# A minibinder against a bacterial host attachment protein

The binder covers a mostly helical surface of a bacterial host attachment protein, where alanines and threonines lie among charged and polar side chains. A model supplies every structure and binding outcome here; none is measured.

Target sequence: MKPTKTCILVADGARARVYLNDGPGHGISELKQYAREIDLKASRDIDADRPGRTFDSGGQGRHAKEKPTDSQRHAKDEFARELAETINAAITAGEFDRLVLVAPPATLGDLRQHLSKQSAGKIHGEIAKNLTQAGDEEILAQLGSVLAV

Starting binder, 71 residues: SERRRYEREYEANGERGEAFRRRLLERLRELRAEGTPRSRRAERRLVRAASADGETYTEREERLERLIRQQ

Co-folded model of the target and the binder:
């Protein structure tokens, strides 16, 4: 009998780590190949340049009401999409049997938008908290509400 | 019906489906481990293809097998 493999995604809009639980009482171990992080400061720099990049005489049109945070919102959505696609592919490949999502509500919403039907059907639990900076012991303790670790 | 077709495809992909999933996982791990810009682009392409919805199980497997071979 093969143990049930649970993917535990701990993320926010800029950082993600993935942990594996492979049975009750086995705890968690980090799958470091899935760790990711983006630099939202670089996205702000791109937005700050756009209003000043008007090189034709028409300059900014009505649609150039972009704020400094527009690139950050795009970057966060792209980050969530890429995370979800990576999880989708791993589930397609049979790496995990179940999925637990640990993220703030906004990130949970973004992930659910991009998770495949197959992956969404494997969601075992959700914890609506930002634990991306928590130590493994705190993460393990929080998981007790949704998973027999 | 659609349910009966799905059930037949599921059964037809028993051991073959497991072998396919193992090859896909191995390929994803290989591309990730290599770590070059070219291998990262290949990984992203394979991930996106493996993430897609809207195909039958058999069509998805055949498409991904072709992609794996072409890399």
């Amino acid at each position: 009998m093969k143990p049930t493999k649970t993917c535990i995604l701990v993320a926010d809009g800029a950082r993600a780590r993935v942990y594996l639980n492979d049975g009750p009482g086995h705890g968690i171990s980090e799958l470091k190949q899935y760790a990711r992080e983006i630099d939202l400061k670089a996205s702000r720099d791109i937005d700050a340049d756009r209003p000043g990049r008007t090189f034709d005489s028409g300059g900014q049109g009505r649609h150039a009401k972009e704020k400094p945070t527009d690139s950050q919102r795009h970057a966060k959505d792209e980050f969530a999409r890429e995370l979800a696609e990576t999880i989708n592919a791993a589930i397609t490949a049979g790496e995990f049997d179940r999925l637990v999502l640990v993220a703030p509500p906004a990130t949970l919403g973004d992930l659910r938008q991009h998770l495949s039907k197959q992956s969404a059907g494997k969601i075992h639990g959700e914890i609506a908290k930002n634990l991306t900076q928590a130590g493994d012991e705190e993460i393990l303790a929080q998981l007790g509400s949704v998973l027999a670790v | 019906s659609e349910r009966r077709r799905y059930e037949r495809e599921y059964e037809a992909n028993g051991e073959r489906g497991e072998a396919f999933r193992r090859r896909l996982l191995e390929r994803l791990r290989e591309l990730r481990a290599e770590g070059t810009p070219r291998s990262r682009r290949a990984e992203r392409r394979l991930v996106r293809a493996a993430s897609a919805d809207g195909e039958t199980y058999t069509e998805r497997e055949e498409r991904l097998e072709r992609l794996i071979r072409q890399q």

Each step makes one or more replacements in the parent, the best design so far.

## Binder helices 2 and 3

Q: Does R21K+R29Y+V47I make the starting design a weaker predicted binder?

A: No, a stronger one, which becomes the parent. On helix 2, Tyr29 trades arginine's salt bridge with target Glu95 for hydrogen bonds and packing with both Gln33 and Glu95. Lys21 keeps target Ala93 but loses Thr92. On helix 3, Ile47 covers target Glu85 and Ala89, as valine does. No single replacement can take the credit.

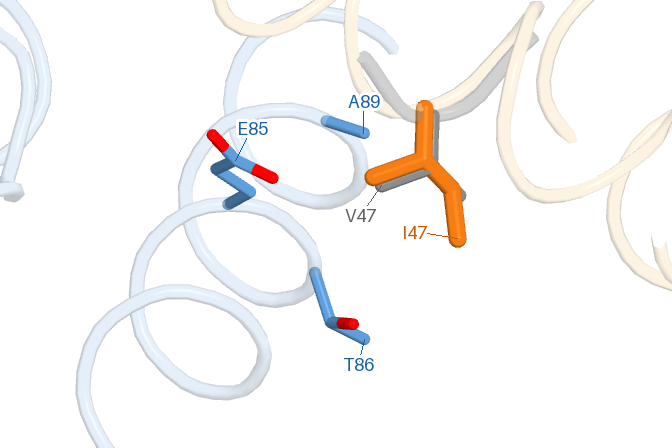
V47I, with the old side chain gray, the new one orange, and target Glu85, Thr86 and Ala89 blue. These views use one predicted model apiece and draw its polar contacts as dashes; the text follows the consensus of the predictions, so the two can differ.

Q: In which direction does R32L push predicted binding?

A: Sharply downward. Arg32, on helix 2, rests against target Gln33, and with leucine the model cannot place the binder reliably. This polar spot may need a longer, polar partner.

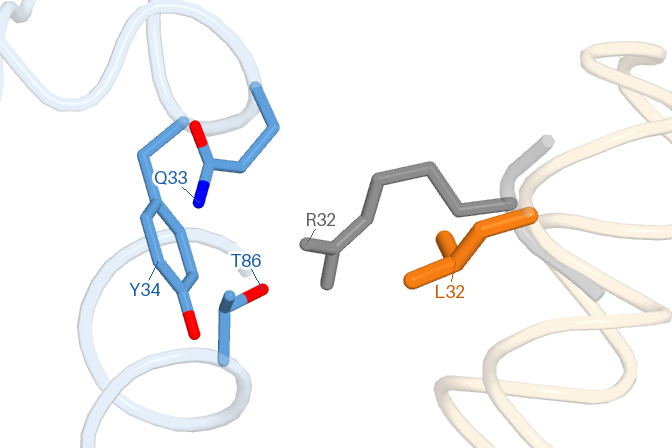
R32L on the parent's pose, beside target Gln33, Tyr34 and Thr86.

Q: What is the net effect of A50Q?

A: A large loss in predicted binding. Ala50, on helix 3, nestles against target Ala89, and its backbone hydrogen-bonds to target Thr92. The variant has no dependable placement, perhaps because glutamine lacks room.

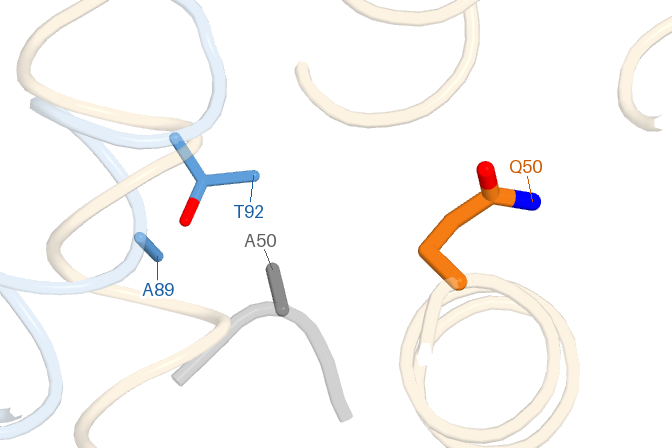
A50Q on the parent's pose, facing target Ala89 and Thr92.

Q: Would the L28Y+I47D+R48K variant bind less well than the parent?

A: Yes, far less well, the model predicts, and its position is uncertain. In the parent, Leu28 grazes target Ala89 and Ala93, Ile47 covers target Glu85 and Ala89, and Arg48 pairs with that glutamate. Asp47 might repel it, but the replacements' effects cannot be separated.

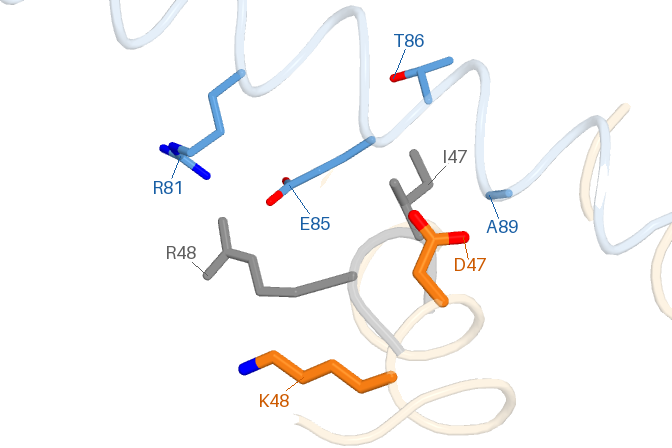
I47D+R48K on the parent's pose, near target Arg81, Glu85 and Ala89.

## Helix 4, the loop and helix 3

Q: Does R60K weaken predicted binding?

A: No, it strengthens it, and Lys60 is carried forward. On helix 4, arginine brushes target Thr92 and Gln118, while lysine brushes only Thr92. Such faint contacts do not explain the gain.

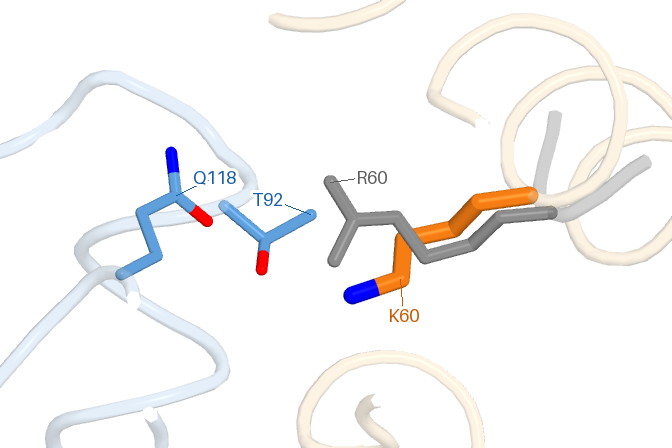
R60K with target Thr92 and Gln118.

Q: Which way does D53E move modelled binding?

A: Steeply downward. The loop residue Asp53 lies against target Ser116 and Lys117, hydrogen-bonding to the latter's backbone. Glutamate keeps the charge but yields no convincing complex, suggesting that length matters here.

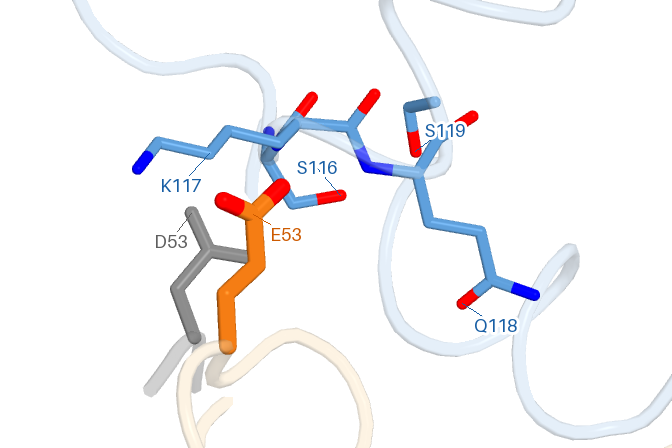
D53E on the parent's pose, beside target Ser116, Lys117 and Gln118.

Q: What is the net result of giving the parent A50L?

A: A large predicted loss. Alanine's fit against target Ala89 and its backbone bond to Thr92 give way to an uncertain placement. Nonpolar leucine fares like polar glutamine, which points to size as the problem.

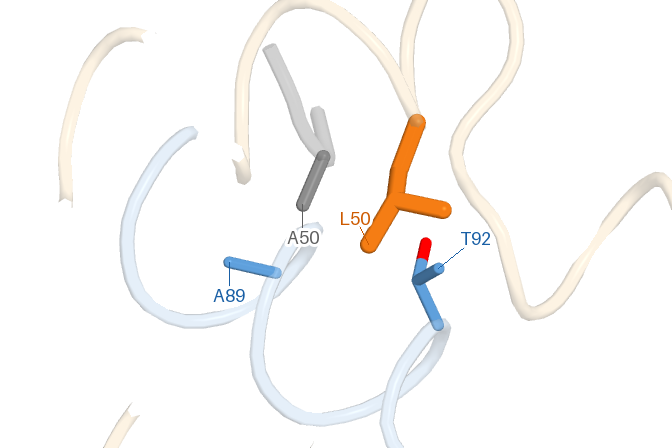
A50L on the parent's pose, with target Ala89 and Thr92.

Q: Would the R48Y variant bind less well?

A: Yes, it is expected to bind much less well. Arg48, on helix 3, forms a salt bridge with target Glu85, which tyrosine only skims. That charge pairing seems to outweigh any repulsion from nearby target Arg81.

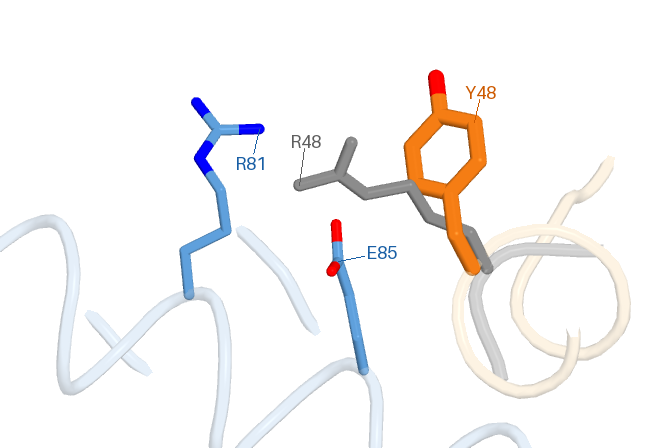
R48Y near target Arg81 and Glu85.

Q: Does S51V make a weaker binder?

A: Yes, far weaker in the prediction. Ser51, on helix 3, touches target Glu85 and Asn88 and hydrogen-bonds to Asn88. Valine removes the hydroxyl and adds branching, either of which could explain why no reliable complex emerges.

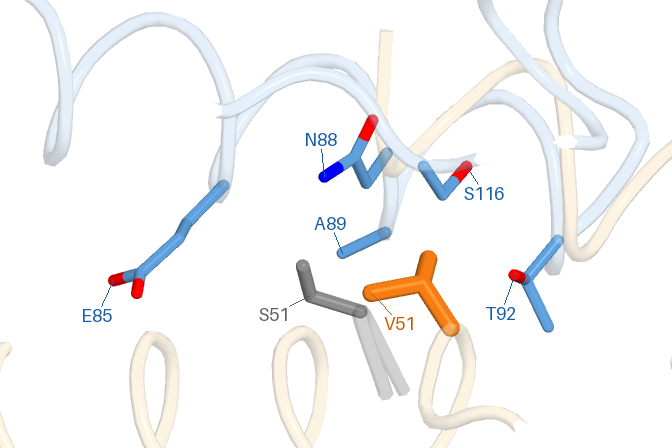
S51V on the parent's pose, near target Glu85, Asn88 and Ala89.

## Helix 2 and its neighbours

Q: In which direction does K21R push computed binding?

A: Upward, so the parent regains its original arginine. Both side chains touch target Ala93, and the new contacts arise on helix 1. Binder Tyr6 meets target Gln118, and binder Tyr10 hydrogen-bonds to the backbone of target Ile91 and Thr92. The benefit may therefore be indirect.

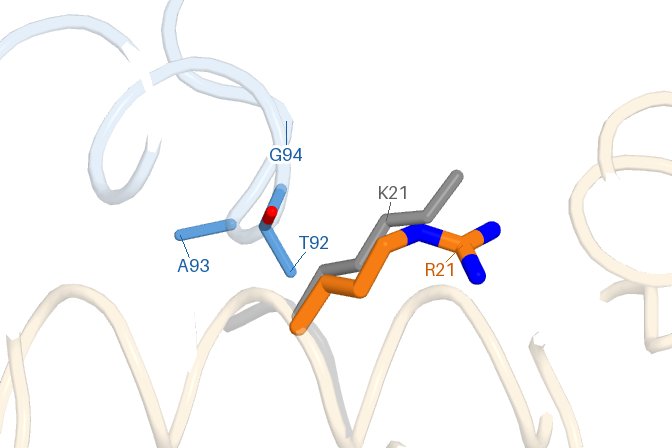
K21R with target Thr92, Ala93 and Gly94.

Q: What is the net effect of L25T?

A: A large loss in modelled binding. Leu25, on helix 2, lies across target Ala93 and Glu95; threonine instead hydrogen-bonds to Ala93's backbone. Binder Tyr10 also loses its bond to target Thr92, and binder Tyr29 its packing against target Gln33. Leucine's nonpolar bulk probably helps seat the binder.

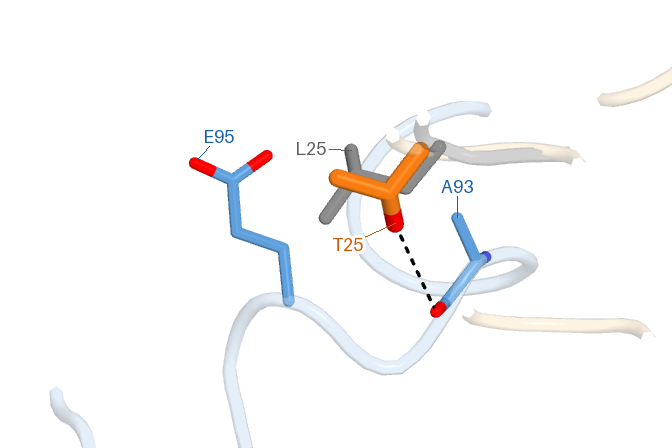
L25T beside target Ala93 and Glu95.

Q: Would the Y29P variant bind less well than the parent?

A: Yes, its predicted binding is far poorer. Proline cannot reproduce tyrosine's hydrogen bonds to target Gln33 and Glu95, and it may distort helix 2. The model settles on no trustworthy arrangement.

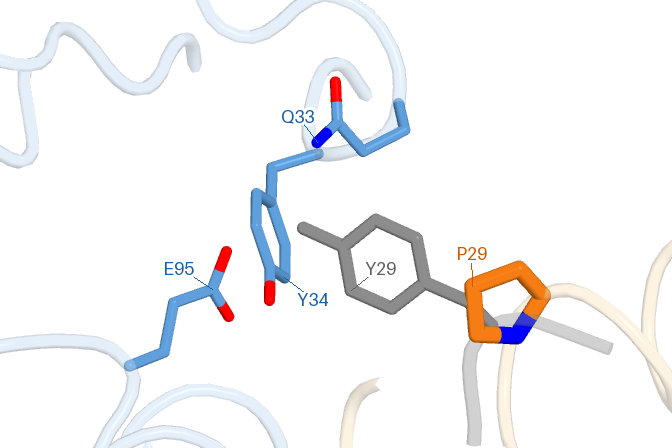
Y29P on the parent's pose, near target Gln33, Tyr34 and Glu95.

Q: Does A50F weaken expected binding?

A: Yes, greatly. Binder Ala50 fits against target Ala89 and Thr92, whereas the phenylalanine variant cannot be placed with confidence. A ring presumably crowds this close approach between helices.

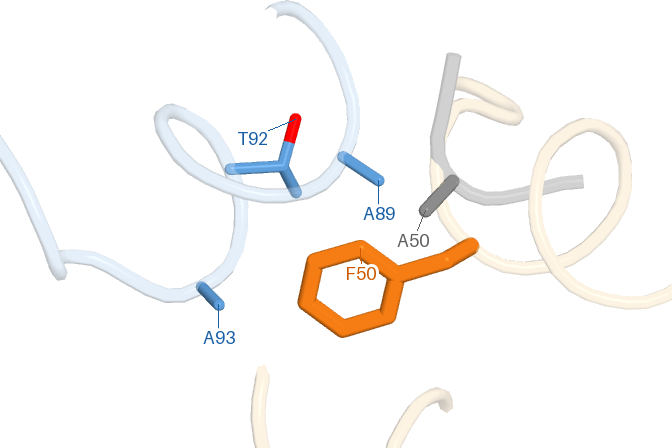
A50F with target Ala89, Thr92 and Ala93.

Q: Which way does Y29R+I47F+A50F push predicted binding?

A: Far downward. The binder also sits differently, trading these positions' usual partners for others. Arg29 meets target Ala141; Phe47 meets target Ile28, Asp136, Glu137 and Leu140; and Phe50 meets target Gly25, Gly27, Leu140 and Val149. A50F is damaging alone and could account for the loss, though the others may contribute.

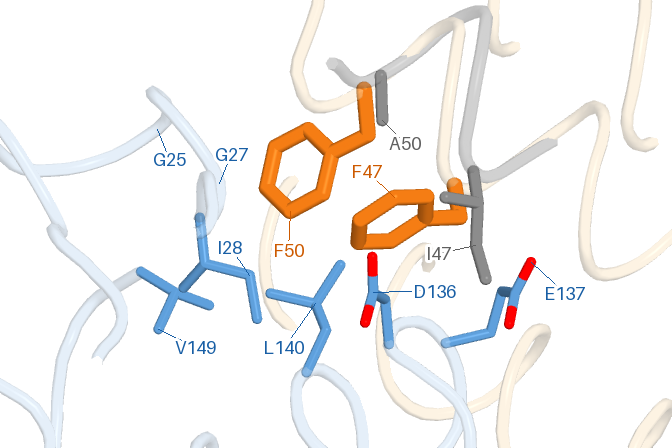
I47F+A50F, with the parent laid onto the variant's pose, near target Gly27, Ile28 and Leu140.

## Helix 1 and the central contacts

Q: What is the net effect of E2I?

A: Essentially none on predicted binding, so the parent stays. Neither side chain at this helix 1 position holds a lasting contact with the target. A new hydrogen bond from binder Tyr6 to target Gln118 brings no clear benefit.

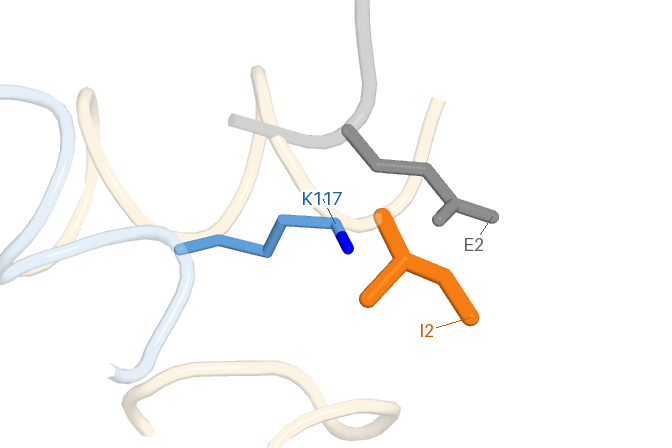
E2I with target Lys117.

Q: Would the Y29H+R48K+A50N variant bind less well?

A: Yes, far less well in the model, which finds no secure placement. The parent's contacts with target Gln33, Glu95, Glu85, Ala89 and Thr92 are all at stake. Crowding by Asn50 would fit earlier steps, but this step does not isolate it.

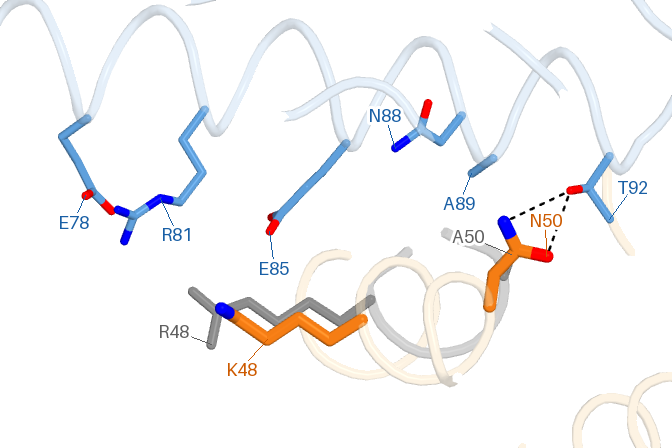
R48K+A50N near target Arg81, Glu85, Ala89 and Thr92.

Q: Does Y29Q make a weaker predicted binder?

A: Yes, weaker. Although glutamine can hydrogen-bond, it keeps none of tyrosine's steady contacts with target Gln33 and Glu95. The ring probably supplies both reach and a packing surface.

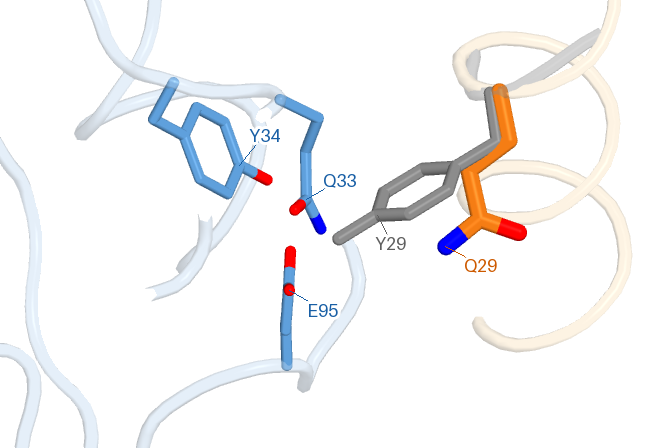
Y29Q beside target Gln33, Tyr34 and Glu95.

Q: In which direction does Y10T push computed binding?

A: Downward. Tyr10, on helix 1, hydrogen-bonds to the backbone of target Ile91, Thr92 and Gly94 and leans on Thr92 and Gln118. Threonine, apparently too short, makes no lasting contact, and binder Tyr6 loses its packing against target Gln118.

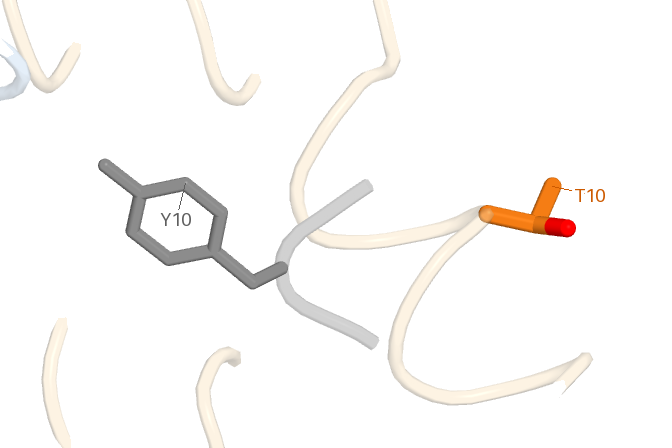
Y10T, with the parent laid onto the variant's pose and no target residue near enough to draw.

## The whole interface

The best design is the parent established by K21R. It differs from the start by R29Y+V47I+R60K and is predicted to bind far better, with a confidently modelled interface.

Final sequence: SERRRYEREYEANGERGEAFRRRLLERLYELRAEGTPRSRRAERRLIRAASADGETYTEKEERLERLIRQQ

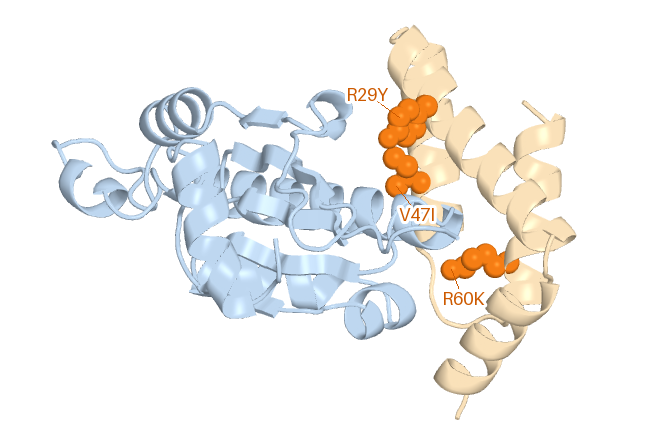
The final complex, with the target pale blue, the binder pale orange and the R29Y+V47I+R60K side chains as orange spheres.

The predictions favor nonpolar cover for target Ala89, Thr92 and Ala93, supplied by binder Leu24, Leu25, Leu28, Ile47 and a small Ala50. Around that patch, they favor tyrosines at binder positions 10 and 29, the first reaching the target's backbone and the second its Gln33 and Glu95.

They also favor closely matched polar partners: Arg32 against target Gln33, Arg48 paired with target Glu85, Ser51 bonded to target Asn88, and Asp53 bonded to the backbone of target Lys117. Arginine is preferred at binder position 21 and lysine at 60, for less evident reasons.

They disfavor enlarging binder position 50, shortening either of those tyrosines, putting proline at 29 or threonine at 25, and giving up the salt bridge at 48. Even the modest lengthening of Asp53 to glutamate carries a large predicted cost.